# Tuning a minibinder against a histidine kinase

The starting design was a helical minibinder of 63 residues. Its target was a histidine kinase from Hyphomicrobiales, possibly a single domain of it.

Target sequence: MSMTPGPVIVVDDDAAVRQSLKFALELEGMNVRVYESGAELLAEPELPADGCLVVDYYMPSMNGVELMDRLRRRLVKLPAILITARATDDMRKRAAHSGFRQVIEKPLEDSTLLDSIRGVLSTPA

Starting design: MSRRERIVREVFRKSPIFFRALREFLERNRGNPEVVERKRAEFLRILALLEEVVRRELEAEEQ

Folding the sequences together gives this model.
């Protein structure tokens, strides 16, 4: 019996990046939901039980780590990938503490993000 | 490096995943114009967002 993979939930305030990710991921057959801010995502009354979060770090008002902390307090357990223009050792440590599985540095020039998402969605059980 | 080259580089820096995906999409659908036409509005919208980046860069250089 096959299970439909959960959605990829993208949170990024840059419309070009957000829509580029949606285009690329949908071509790979993924179900994609996009949000322009952490506040917009937090306004959702329910989030899916399965799926993958892809969260931009540098966003106005609420950065990606702050968003993740709030989601975890709401008992959202979705696996998450952080994308950032600049990945420092400190940022990687804070991301891991907040529960991100991976930090990927922009620009997203290779297949690393797609492969990471596929790994998450292929939930080996 | 010319001004035009810097602007083109800035556009590609923002969305390399889009251009990779667009290239793969067009290659997969070579000879299938109906499939390409169905997605046309979406990739033109993304190009318009990238054009806005170019427009802002040109305005900044005029200052």
């Amino acid at each position: 019996m096959s299970m439909t993979p959960g959605p990829v939930i993208v949170v990024d305030d840059d419309a070009a990046v957000r829509q580029s990710l949606k285009f690329a991921l949908e071509l790979e057959g993924m179900n994609v939901r996009v949000y322009e801010s952490g506040a917009e995502l937090l306004a959702e009354p329910e989030l899916p039980a399965d799926g993958c979060l892809v969260v931009d770090y540098y966003m106005p008002s609420m950065n990606g780590v702050e968003l993740m902390d709030r989601l975890r307090r709401r008992l959202v357990k979705l696996p998450a990938i952080l994308i950032t223009a600049r990945a420092t050792d400190d940022m990687r440590k804070r991301a891991a503490h907040s529960g991100f599985r991976q930090v990927i540095e922009k620009p997203l020039e290779d297949s690393t993000l797609l492969d990471s998402i596929r790994g998450v969605l292929s939930t080996p059980a | 490096m010319s001004r035009r080259e810097r602007i083109v580089r800035e556009v590609f820096r923002k969305s390399p995943i889009f251009f990779r995906a667009l290239r793969e999409f067009l290659e997969r659908n070579r000879g299938n114009p109906e499939v390409v036409e169905r997605k046309r509005a979406e990739f033109l919208r993304i190009l318009a967002l990238l054009e806005e980046v170019v427009r802002r860069e040109l305005e900044a250089e005029e200052q």

Binder helices 2 and 3 lay against the target helix spanning A15 to E28, with several side chains gathered around target F23. Binder P16 met a target loop at P107 and E109, while binder K14 and R28 formed salt bridges with target D14 and E28, respectively.

All structures and outcomes here are computed predictions, untested by experiment. Each variant was built from and compared with the reference, the best design so far. Mutations always refer to the binder.

## 1. A21R

Binder A21 rested against target F23 and A24. Versus the reference, A21R was predicted to bind worse. No reliable pose emerged, perhaps because arginine was too bulky for this site.

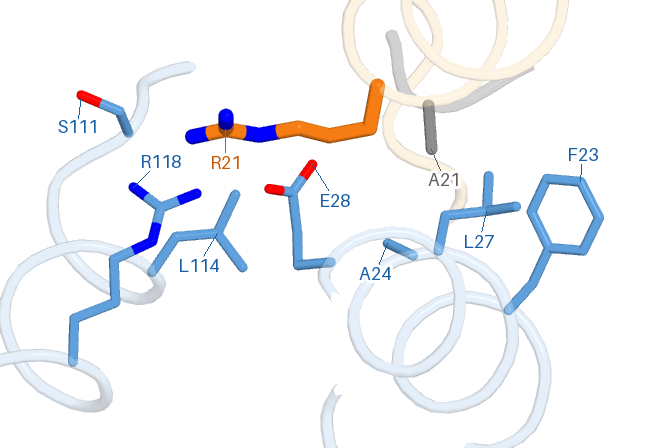
A21R overlaid on the reference pose near target F23 and A24, with the old side chain gray, the new orange and target residues blue. Only one of the repeated predictions is pictured each time, with dashes for its possible hydrogen bonds; the text follows the consensus of the predictions, so the two can differ.

## 2. E42N

Binder E42 touched target F23 and lay near the similarly charged target E26. With E42N, binding was expected to weaken. The variant could not be placed with confidence, leaving unexplained why removing a likely repulsion hurt.

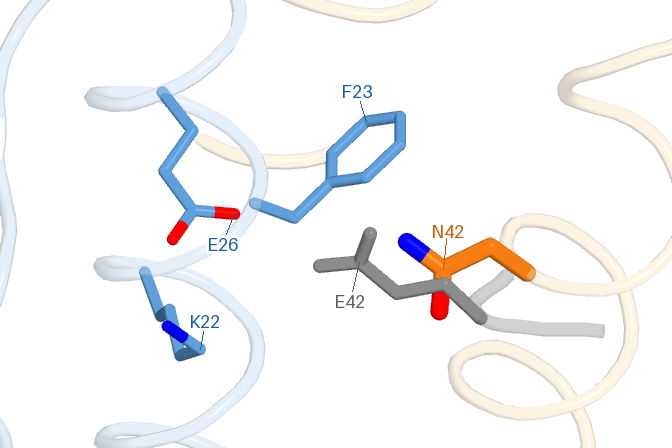
E42N beside target K22, F23 and E26.

## 3. F18G and K39V

Binder F18 contacted target S20 and F23, while binder K39 grazed target E26 and L27. With F18G and K39V, predicted affinity fell. The pose was uncertain. Glycine removes packing and destabilizes helices, but either mutation could have been responsible.

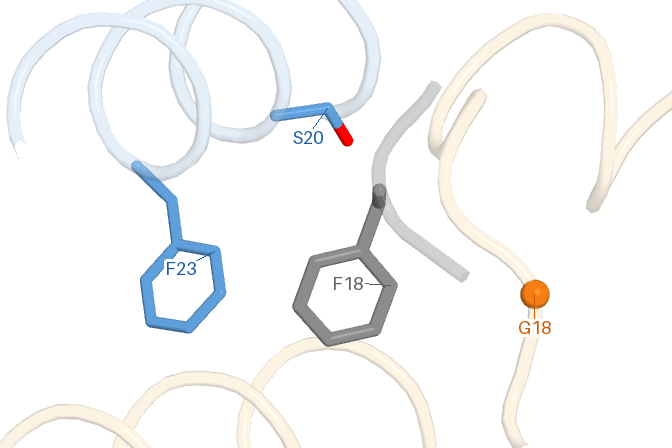
F18G overlaid on the reference pose near target S20 and F23.

## 4. K14R

Binder K14, in helix 1, paired with target D14. The K14R variant was a stronger predicted binder and became the reference. Arginine kept the salt bridge, possibly with better geometry through its broad guanidinium group. Elsewhere, binder R20 gained a hydrogen bond to the backbone of target D110, and binder L49 left target A15.

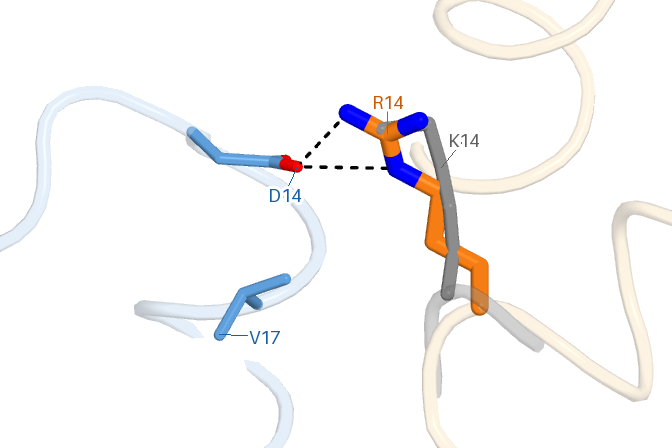
K14R beside target D14 and V17.

## 5. R4E and L50H

Binder R4 had no lasting target contact, and binder L50 touched target A16. Bearing R4E and L50H, the binder was modelled to engage more tightly, and both mutations were carried forward.

E4 made no lasting contact either, while H50 kept the packing and hydrogen-bonded to target S20, which binder S15 released. Binder I17 reached target L108, binder R20 switched to a salt bridge with target D110, and binder R28 bonded to the backbone of target L27. Histidine plausibly suited the serine hydroxyl, although neither mutation was tested alone.

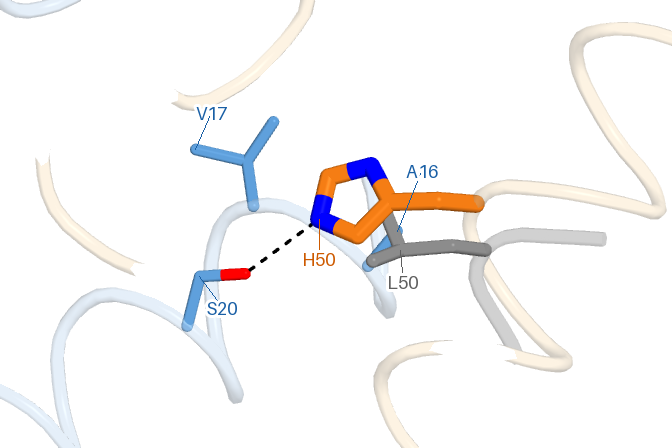
L50H beside target A16, V17 and S20.

## 6. F25W

Binder F25 lay across target F23 and L27. Predicted engagement was greatly reduced by F25W. Tryptophan retained only L27, and binder I17, R20 and A21 each lost an interaction, suggesting that the larger ring displaced helix 2.

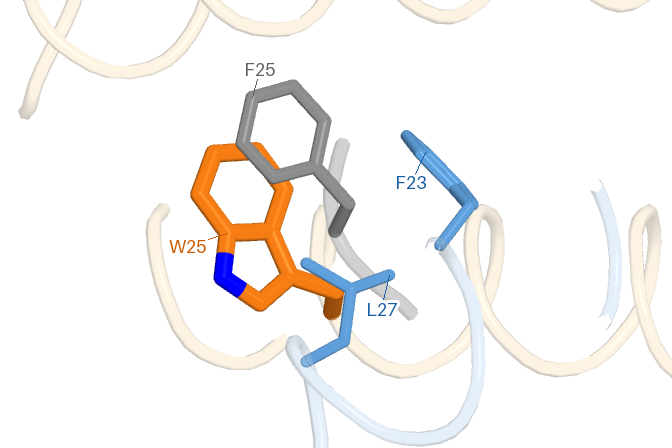
F25W beside target F23 and L27.

## 7. I17T

Binder I17 nestled among target L21, A24 and L108, sharing a backbone hydrogen bond with the last. Versus the reference, I17T was predicted to bind far worse. No dependable pose resulted; threonine was probably too small and polar for this hydrophobic patch.

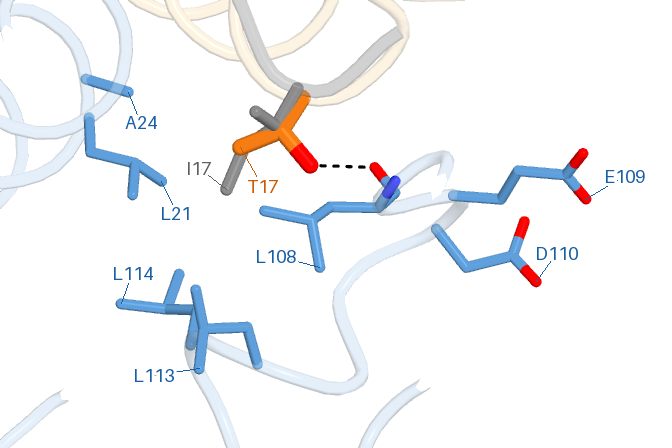
I17T beside target L21, A24 and L108.

## 8. I46S

Binder I46 covered target Q19, S20 and F23. With I46S, binding was expected to weaken sharply. The binder's placement became uncertain, plausibly because serine could not supply the nonpolar bulk that seated helix 3.

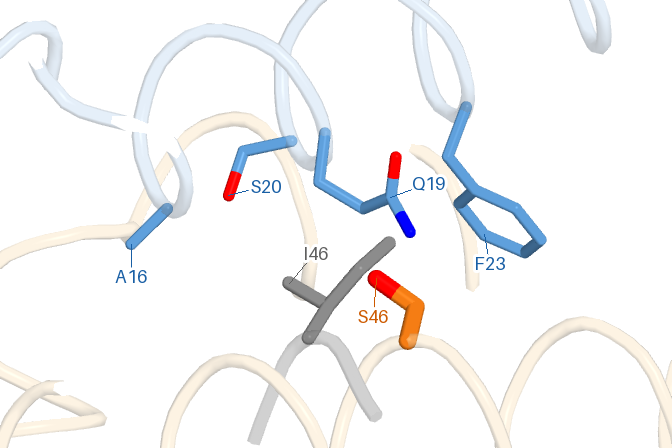
I46S beside target Q19, S20 and F23.

## 9. F43I

Binder F43 leaned on target F23. With F43I, predicted affinity rose, and this variant became the reference. Isoleucine still touched F23, while binder E42 no longer did. These contacts do not explain the gain.

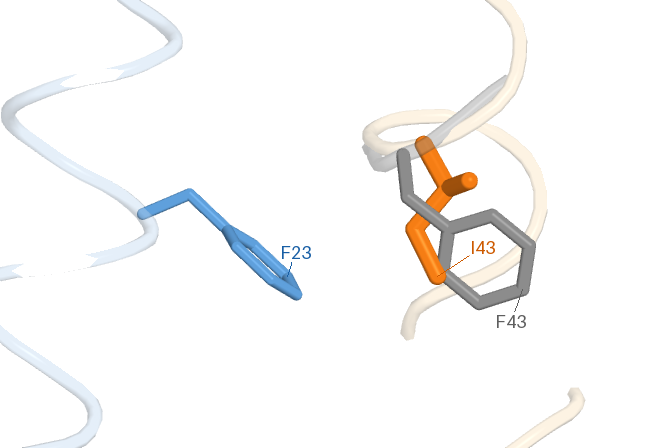
F43I beside target F23.

## 10. L22P and V53F

Binder L22 contacted target F23, and binder V53 brushed target D14. The variant with L22P and V53F was a far weaker predicted binder. It had no convincing pose. Proline may have disrupted helix 2, though V53F could also have contributed.

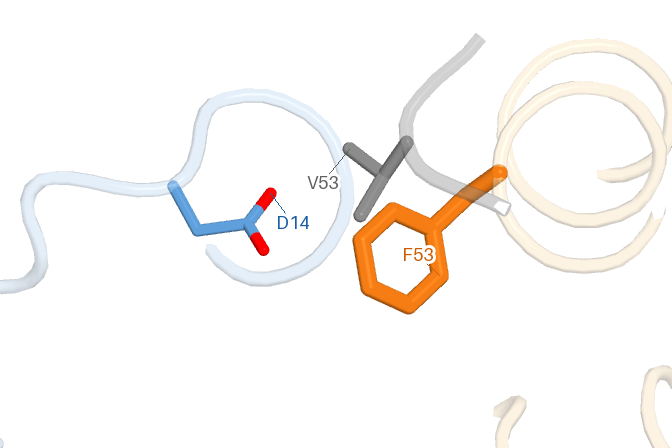
V53F beside target D14.

## 11. R20Y and L22P

Binder R20 formed a salt bridge with target D110, while binder L22 met target F23. Bearing R20Y and L22P, the binder was modelled to engage much less tightly. Its position was unresolved. The shared proline again suggested helix damage, but the lost charge may also have mattered.

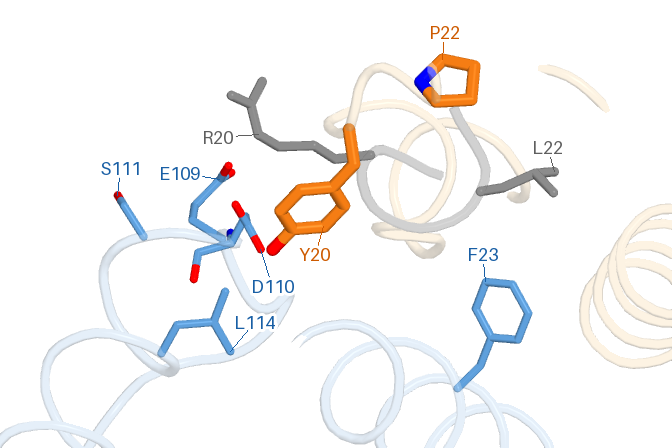
R20Y and L22P overlaid on the reference pose near target F23 and D110.

## 12. R45E and I46F

Binder R45 skimmed target Q19, and binder I46 sat against target Q19, S20 and F23. Predicted engagement was greatly reduced by R45E with I46F. No clear arrangement emerged. Phenylalanine may have overfilled a site suited to isoleucine, although the charge reversal cannot be excluded.

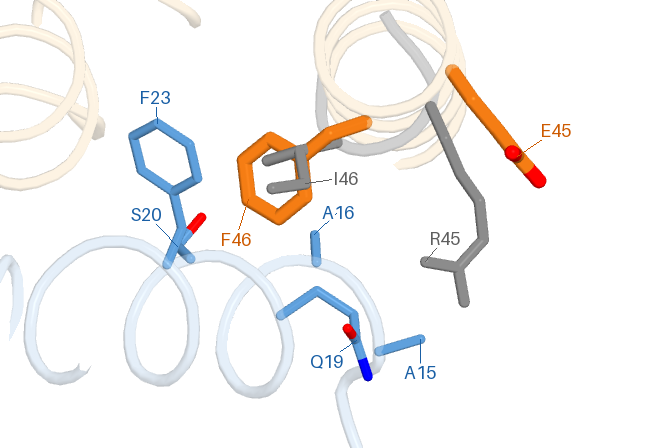
I46F and R45E overlaid on the reference pose near target Q19, S20 and F23.

## 13. A21F and R45L

Binder A21 touched target F23 and A24, while binder R45 scarcely reached target Q19. Versus the reference, A21F with R45L was predicted to bind worse.

L45 made no lasting contact, whereas F21 additionally reached target L27, E28, D110 and L114. However, binder I17, E24 and F25 lost their respective packing against target L108, L27 and F23. As with A21R, added bulk may have crowded the interface.

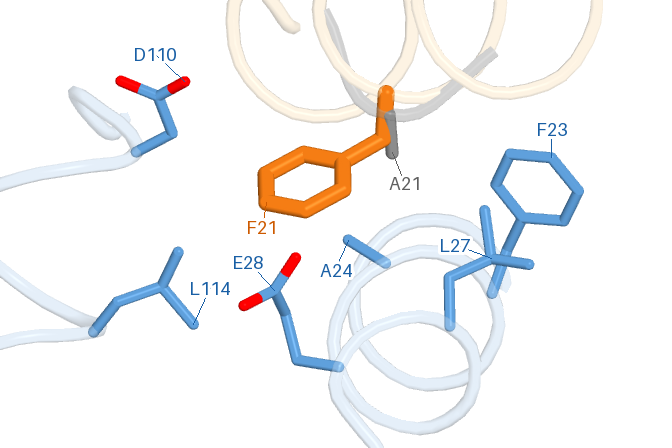
A21F among target F23, A24, L27, E28, D110 and L114.

## 14. F25I

Binder F25 spanned target F23 and L27. With F25I, binding was expected to weaken. Isoleucine kept only L27, and binder L22 also lost target F23. Together with F25W, this suggested a site fitted to phenylalanine's size and shape.

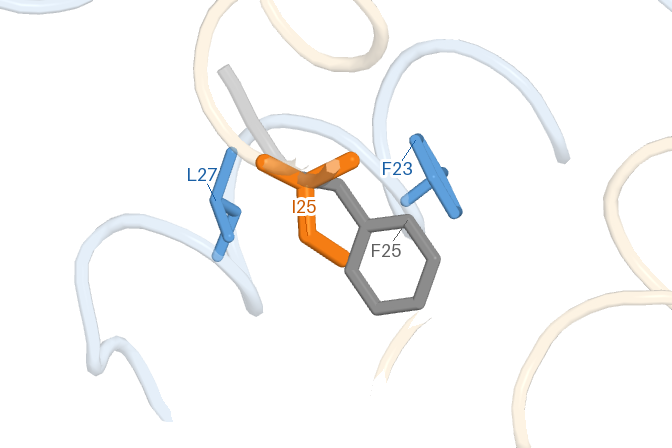
F25I beside target F23 and L27.

## 15. R20L and F25S

Binder R20 paired with target D110, and binder F25 covered target F23 and L27. With R20L and F25S, predicted affinity fell steeply. L20 lost the salt bridge and only grazed target E109. S25 still touched F23 and L27, but binder L22 lost F23. Both the missing charge and serine's small surface may have counted.

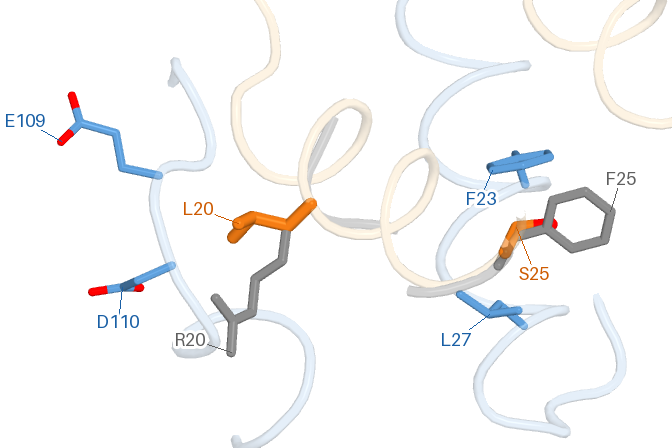
F25S and R20L beside target F23, L27, E109 and D110.

## 16. R20Y and V53L

Binder R20 was salt-bridged to target D110, while binder V53 lightly met target D14. The variant with R20Y and V53L was a weaker predicted binder. L53 made only glancing contact with target D14 and A16. Y20 rested on D110 without pairing charges, a plausible but unisolated cause.

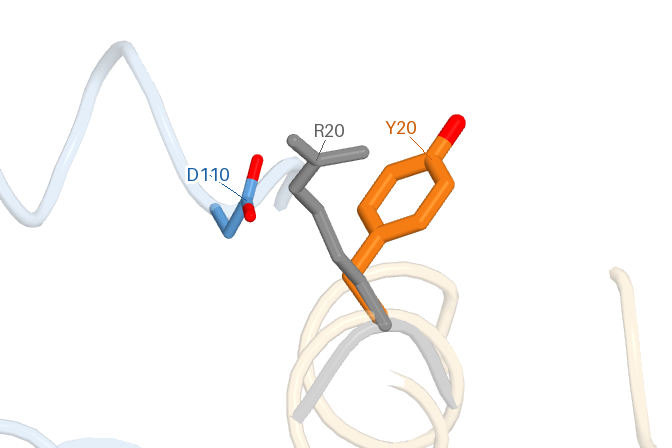
R20Y beside target D110.

## 17. L49Y and H50L

Binder L49 touched target A15 and A16; binder H50 touched A16 and hydrogen-bonded to target S20. Bearing L49Y and H50L, the binder was modelled to engage less tightly. Y49 added target Q19, but L50 lost the hydrogen bond. This was consistent with a useful role for histidine, though tyrosine may also have hurt.

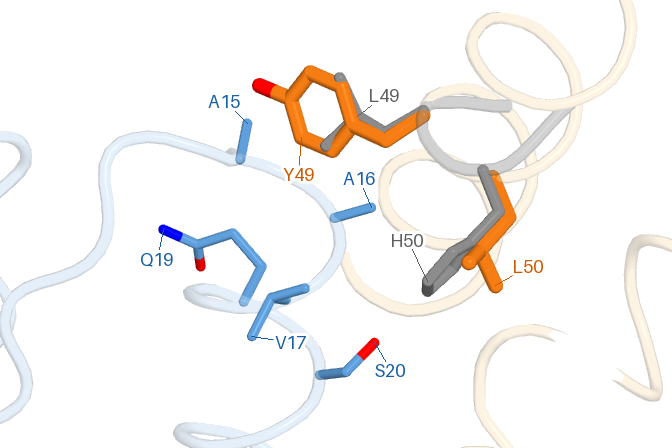
L49Y and H50L beside target A15, A16, Q19 and S20.

## 18. E24Y and I43K

Binder E24 lay against target L27, and binder I43 against target F23. Predicted engagement was greatly reduced by E24Y with I43K. Both contacts persisted, but binder L22 left target F23, and binder R28 lost its salt bridge with target E28. A charge in the hydrophobic cluster or a bulky ring near R28 could have been responsible.

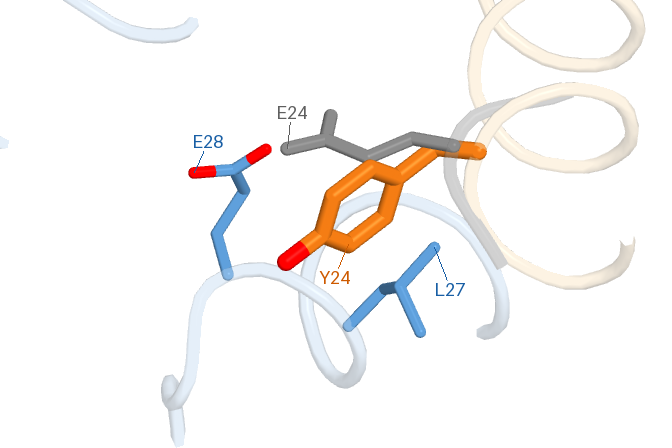
E24Y beside target L27 and E28.

## What the predictions favor

The best design was variant 9, carrying R4E, K14R, F43I and L50H. It was predicted to bind far better than the start, with a confidently modelled interface.

Final design: MSREERIVREVFRRSPIFFRALREFLERNRGNPEVVERKRAEILRILALHEEVVRRELEAEEQ

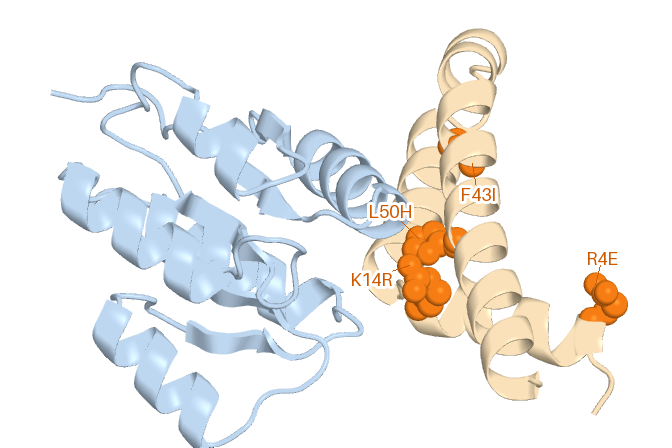
The final complex, with the target pale blue, the binder pale orange and side chains that differ from the start as orange spheres.

The predictions favor a closely fitted hydrophobic cluster around target F23, built from binder F18, A21, L22, F25, I43 and I46. They prefer a small residue at 21, phenylalanine at 25 and isoleucine at 43 and 46, with another isoleucine at 17 to meet target L21, A24 and L108.

Around this core, they favor complementary polar groups: binder arginines at 14, 20 and 28 facing target D14, D110 and E28, and histidine at 50 facing target S20. Of these, only position 14 was varied alone.

They argue against proline or glycine in helix 2, polar or charged replacements in the core, and larger rings that add contacts at their neighbors' expense.